# Side-chain recognition between a minibinder and the regulator PecS

The surface covered by this 64-residue minibinder belonged to PecS, a helix-turn-helix transcriptional regulator from Actinomycetes. It was a largely helical patch, where alanines and a glycine lay among methionine, valine and aromatic side chains, bordered by loops bearing prolines and acidic residues. All structures and binding outcomes described here were computed predictions, and none was measured in an experiment.

Target sequence: MLRVMTDEAQPRWLDDDQRRTWMTLIGLMARLPAALDVQLQRDAQLTHFEYQVLAGLSMAPEHTLRMSALAAFCEGSLPRLSQVVTRLEKRGWVRRTPDPADGRYTLAVLTDSGWQKVVETAPGHVAEVQRLIFDPLTRAQQRHLRDIGRRIVRTIDPDDPCLTDDPD

Starting binder sequence: MKETAKKLIKIFERNNPYMRKFKSMDDFIKALEEAGDPDAKELKEIRKTNPLLFVRIAYVYFFH

Each mutant was made from the best design so far, called the parent, and compared with it.

1. The mutant carrying p.Arg47Phe and p.Phe54Tyr was predicted to perform worse against the target than the parent. In binder helix 3, Arg47 had hydrogen-bonded to the backbone of target Met59 and Ala60 and rested on Pro61. Phenylalanine could make no such bonds and lay against target Ala60, Pro61 and Leu65. Binder position 54, in helix 4, only grazed target Met59 with either ring. The loss could not be assigned to either mutation from this pair, and the parent was kept.

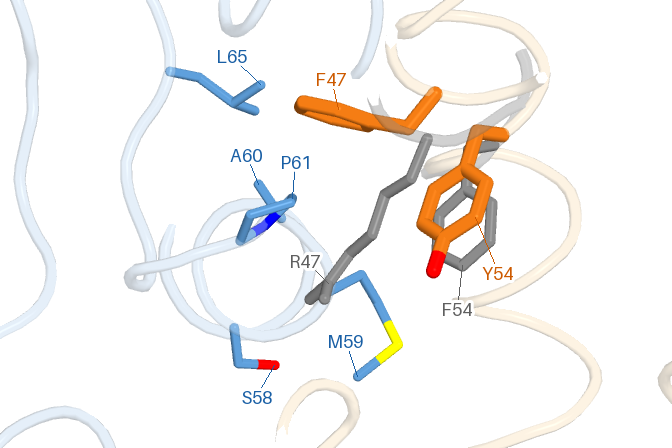
Mutations p.Arg47Phe and p.Phe54Tyr are shown near target Met59, Ala60, Pro61 and Leu65, with old side chains gray, new ones orange and target residues blue. In every panel, a dashed line is a polar contact in that particular model; the description keeps to bonds found in a majority of the models.

2. When p.Asp26Glu and p.Leu52Phe were introduced, the modelled complex was about as tight as before. The longer acid in binder helix 2 formed a hydrogen bond to target His63, which aspartate had scarcely reached. In helix 4, Phe52 covered target Ala72 and Phe73, as leucine had. Binder Arg56 moved its salt bridge from target Glu75 to Asp160 and lost its bond to the Ala72 backbone. Gains and losses may have cancelled, and neither mutation was retained.

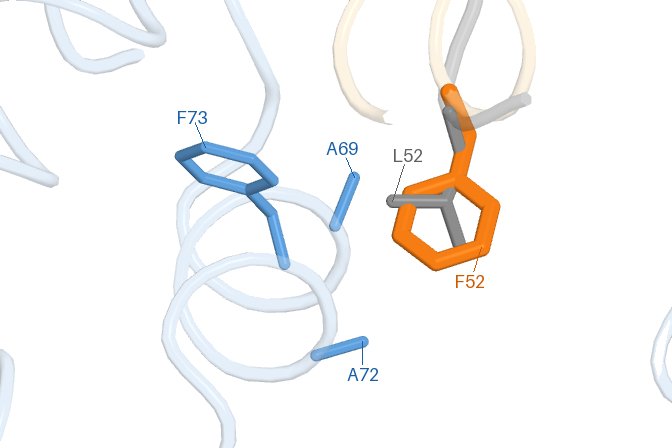
Mutation p.Leu52Phe is shown beside target Ala69, Ala72 and Phe73.

3. According to the prediction, p.Asn15Leu with p.Pro51Thr likely enhanced binding. Binder position 15, in helix 1, had no stable contact with the target before or after. In helix 4, Pro51 had brushed target Leu65, and threonine extended this faint contact to Ala60 and Pro61. The contacts did not explain the gain, and neither mutation was tested alone. Both were carried into the new parent.

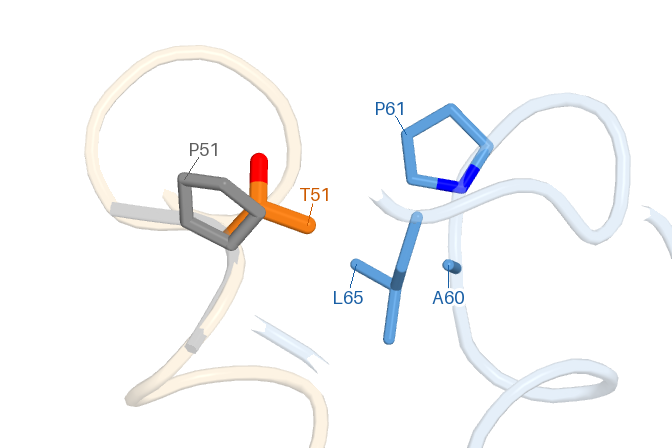
Mutation p.Pro51Thr is shown beside target Ala60, Pro61 and Leu65.

4. With p.Tyr59Lys made in the binder, predicted binding went down sharply. The tyrosine, in helix 4, had lain against target Ala55 and Phe73. Lysine still reached both and added a hydrogen bond to target Gln52, while binder Leu52 slipped from target Phe73 to Ala69. A flexible, charged chain was probably a poor substitute for a broad ring on this nonpolar surface, even with the added bond.

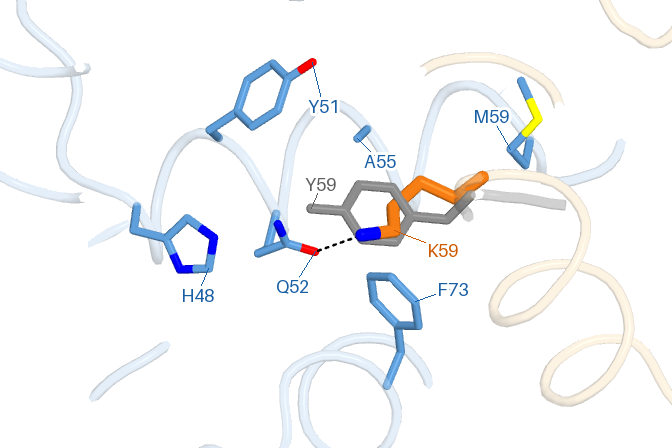
Mutation p.Tyr59Lys is shown with target Gln52, Ala55, Met59 and Phe73.

5. With p.Leu52Phe and p.Val55Ile in place, the binder plausibly bound far worse, as modelled. Phe52 kept the leucine's partners, target Ala72 and Phe73. A turn further along helix 4, Val55 had nestled among target Gly56, Met59, Ala60 and Phe73, and isoleucine touched all these and Leu65 too. Crowding by the larger side chains was a possible cause. The salt bridge from binder Arg56 to target Glu75 also disappeared, although mutant 2 had exchanged it for another without apparent cost.

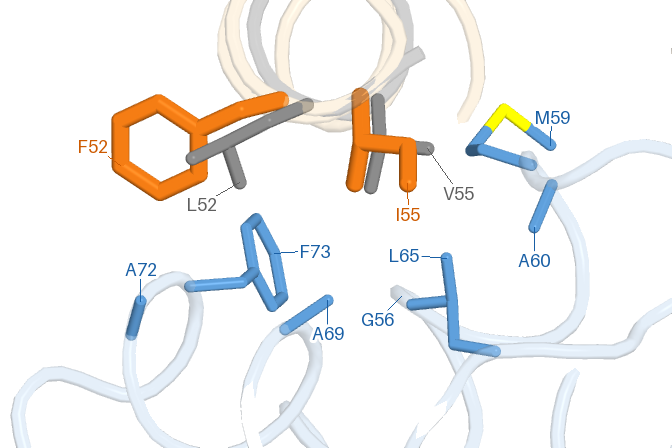
Mutations p.Val55Ile and p.Leu52Phe are shown with target Gly56, Met59, Leu65, Ala72 and Phe73.

6. Set against the parent, the p.Ala58Pro mutant was inferior in computed binding. Binder Ala58 had pressed on target Met59, whereas proline hardly met it. Contacts also shifted around binder Lys23, Ser24 and Arg47. Proline lacks the amide hydrogen that a helix uses for its internal bonds, so it may have distorted helix 4.

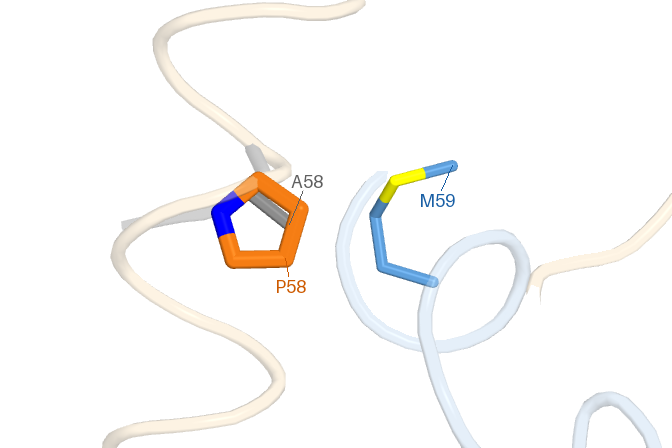
Mutation p.Ala58Pro is shown beside target Met59.

7. Against the target, the p.Thr51Tyr mutant was predicted to perform far worse than the parent. Threonine had only skimmed target Ala60, Pro61 and Leu65, and the new ring settled on Leu65 and Ala69. Elsewhere, binder Lys6, Ser24 and Arg56 lost touch with target Thr164, Trp115 and Glu75, respectively. Such scattered losses suggested that making room for the ring had shifted the binder on its site.

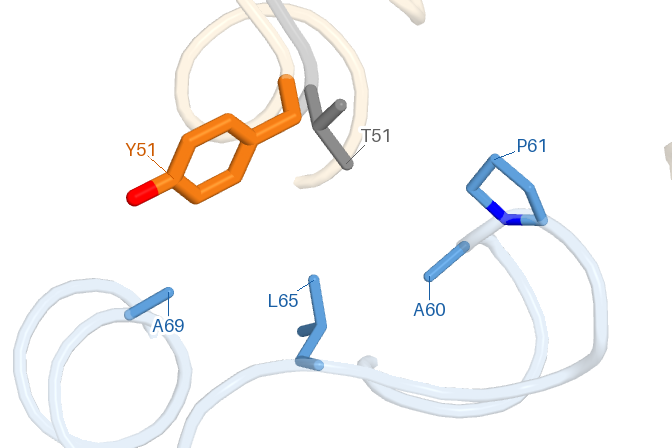
Mutation p.Thr51Tyr is shown with target Ala60, Pro61, Leu65 and Ala69.

8. When p.Ser24Val was introduced, the predicted complex was weaker. Serine and valine alike, in the loop before binder helix 2, leaned on target Trp115, but in the mutant binder Phe63 no longer reached that tryptophan. The branched side chain may have suited the loop less well, though the contacts offered no firm explanation.

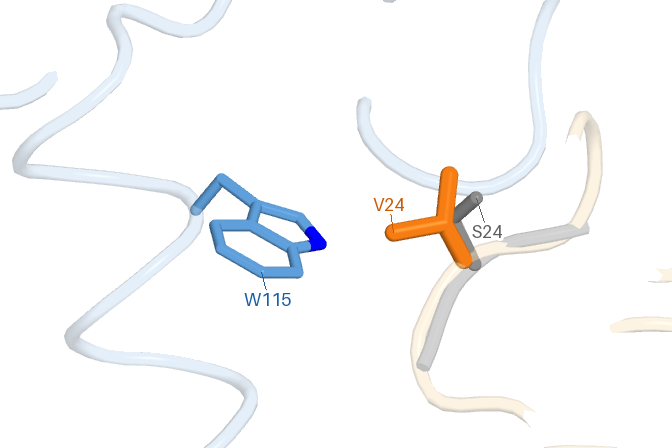
Mutation p.Ser24Val is shown beside target Trp115.

9. By the computed comparison, p.Val55Ile alone likely diminished binding. Isoleucine kept the valine's contacts with target Met59, Ala60 and Phe73 and gained Leu65, but lost Gly56. Glycine leaves a shallow hollow on a helix, and an extra methylene was perhaps enough to prevent close seating there. The drop was smaller than in mutant 5, suggesting that p.Leu52Phe had added to the harm in that pairing.

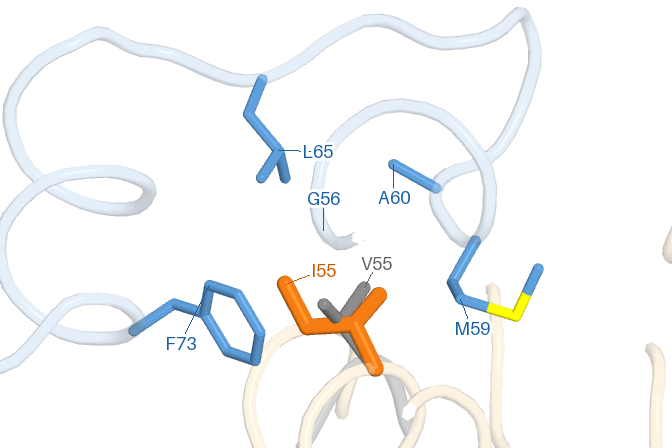
Mutation p.Val55Ile is shown among target Gly56, Met59, Ala60, Leu65 and Phe73.

10. Once p.Lys2Glu and p.Ala58Glu were made, expected binding fell steeply. In helix 1, Lys2 had rested on target Pro161 near the like charge of Arg154, while Ala58 in helix 4 had met target Met59. The mutant could not be placed reliably on the target, so its contacts were unknown. An acid near arginine would ordinarily be favorable, which made a carboxylate against methionine the likelier fault, but neither mutation was isolated.

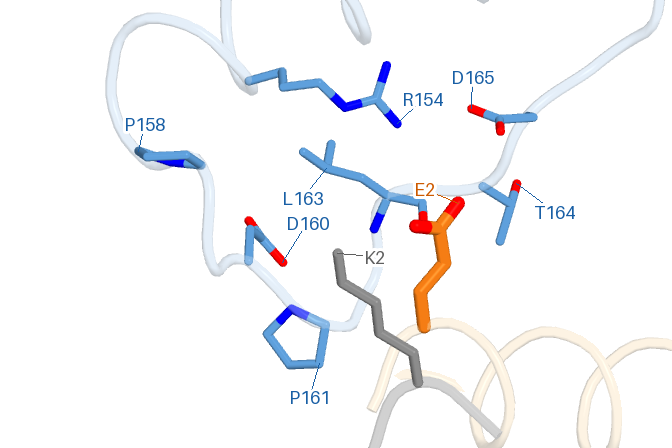
Mutation p.Lys2Glu is shown with target Arg154, Pro158, Asp160 and Pro161.

11. With p.Val55Gly in place, the binder plausibly held the target much less well in the prediction. Of the valine's partners, target Gly56 and Ala60 were lost, and Met59 and Phe73 remained only just in reach. Glycine probably left the hollow empty and may also have loosened helix 4. Together with mutant 9, this pointed to a narrow size requirement.

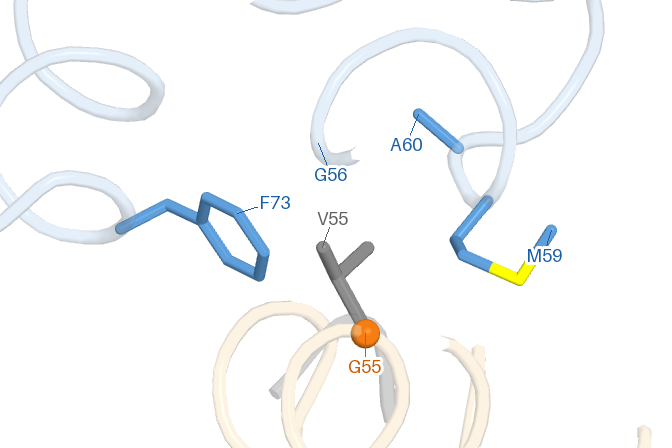
Mutation p.Val55Gly is shown among target Gly56, Met59, Ala60 and Phe73.

12. Compared with the parent, the p.Arg47Phe mutant was superior in predicted binding. The ring gave up arginine's hydrogen bonds to the target backbone and lay on Ala60 and Pro61, a nonpolar stretch of loop that probably suited an aromatic face. Binder Lys23 gained contacts with target His63 and Trp115, and binder Asp26 with target Pro61. Binder Ser24 and Phe63 left target Trp115, and binder His64 drew back from target Val126. The result implicated p.Phe54Tyr in the decline of mutant 1, although the parent had since changed at positions 15 and 51. Phe47 joined Leu15 and Thr51 in the new parent.

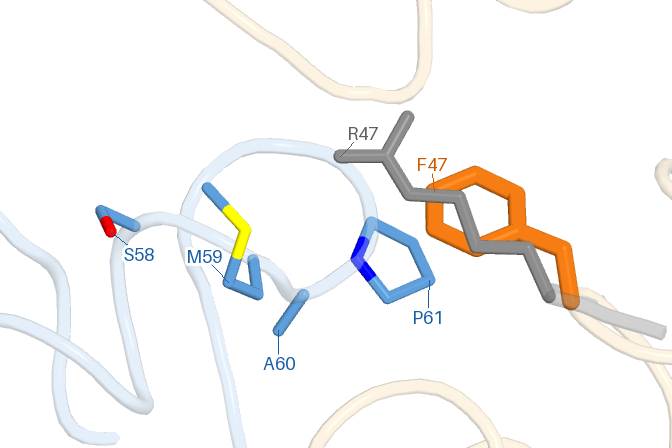
Mutation p.Arg47Phe is shown beside target Met59, Ala60 and Pro61.

13. The p.Arg56Tyr mutant performed worse than its parent in modelled binding. From helix 4, Arg56 had hydrogen-bonded to the backbone of target Ala72 and stretched along Phe73 and Cys162. Tyrosine abandoned these for target Pro161, and binder Leu52 moved from target Phe73 to Ala69. The rigid ring apparently could not follow the path of the flexible chain.

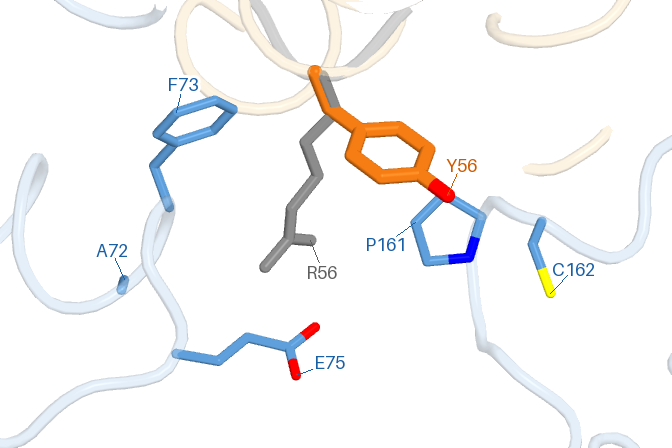
Mutation p.Arg56Tyr is shown with target Ala72, Phe73, Pro161 and Cys162.

14. When p.Arg56Lys was introduced, the computed complex was essentially no different in strength. Lysine lost the hydrogen bond to target Ala72 but still lay along Phe73 and Cys162, and binder Leu52 gained contact with target Ala72. A long, flexible, positive side chain thus seemed to matter more than that particular bond. The parent kept its arginine.

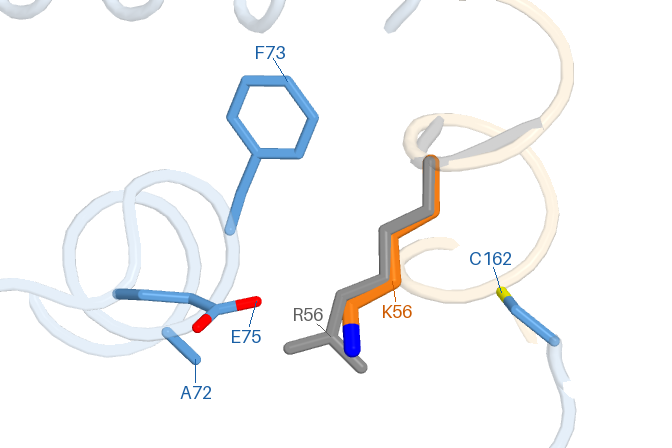
Mutation p.Arg56Lys is shown with target Ala72, Phe73, Glu75 and Cys162.

15. According to the prediction, p.Val55Trp with p.Tyr59Thr likely diminished binding greatly. Tryptophan hydrogen-bonded to the backbone of target Gly56 and spread onto Leu65 and Ala69, but lost the valine's contact with Ala60. Threonine touched target Met59 and Phe73 without reaching Ala55 as tyrosine had. Overfilling one site and underfilling the next would agree with the earlier mutants, but the effects could not be separated.

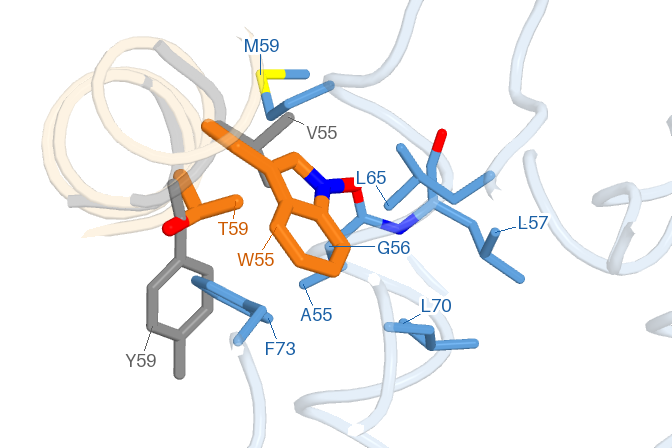
Mutations p.Val55Trp and p.Tyr59Thr are shown with target Ala55, Gly56, Met59, Leu65 and Phe73.

16. With p.Phe63His and p.His64Val made at the binder's C-terminus, predicted binding went far down. Phe63, ending helix 4, had bridged target Ala55 and Met59 to Val118 and Ala122. Histidine kept the former pair and formed hydrogen bonds with target Tyr51 and Ser58, but left Val118 and Ala122. Binder position 64 only brushed target His125, Val126 and Val129 with either side chain. Lost nonpolar packing at binder position 63 was therefore the likelier cause, though it was not tested alone. The parent was kept.

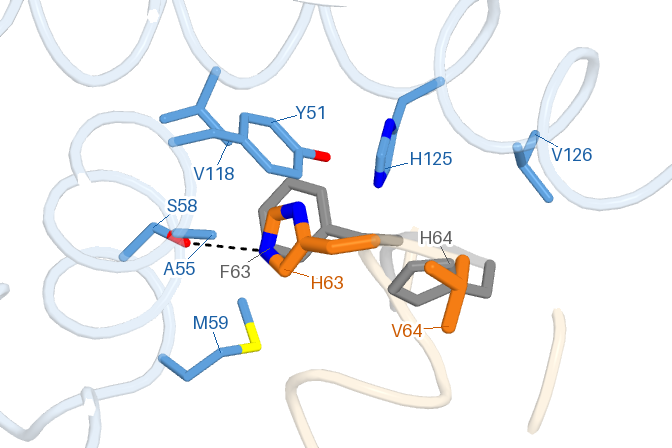
Mutations p.Phe63His and p.His64Val are shown with target Tyr51, Ala55, Ser58, Met59, Val118 and Val126.

The best design was mutant 12, which carried p.Asn15Leu, p.Arg47Phe and p.Pro51Thr. It had a confidently modelled interface and was predicted to bind far better than the starting design.

Final binder sequence: MKETAKKLIKIFERLNPYMRKFKSMDDFIKALEEAGDPDAKELKEIFKTNTLLFVRIAYVYFFH

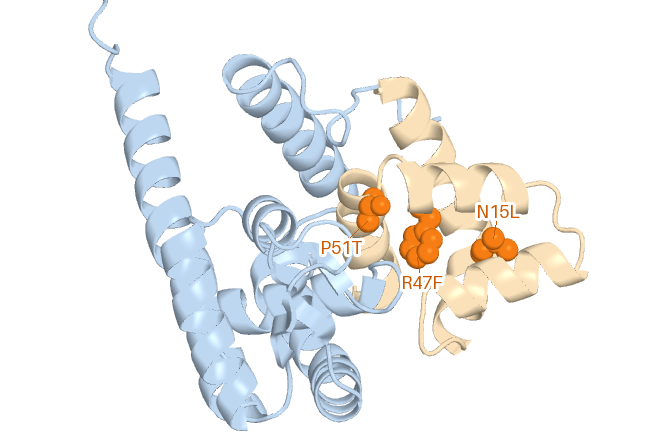
The whole final complex is shown with the target pale blue, the binder pale orange and the side chains that differ from the start as orange spheres.

For this target, the predictions favored a closely fitted, mostly nonpolar face on binder helix 4, laid across target Met59 and Phe73. On that face they favored valine at position 55 over larger or smaller residues, alanine at 58, tyrosine at 59 and, less certainly, phenylalanine at 63. Binder position 56 accepted arginine or lysine along target Phe73 and Cys162. Binder Met25 and Phe62 also covered target Met59 but were never varied. Against the target loop around Pro61, the preferred binder residues were phenylalanine at 47 and threonine at 51, the latter introduced only together with Leu15.

The predictions disfavored proline at binder position 58, lysine at 59, tyrosine at 51 or 56, and valine at 24. Added hydrogen bonds did not rescue mutants that disturbed the nonpolar center, and the predicted gains came from changes outside it that left its packing intact.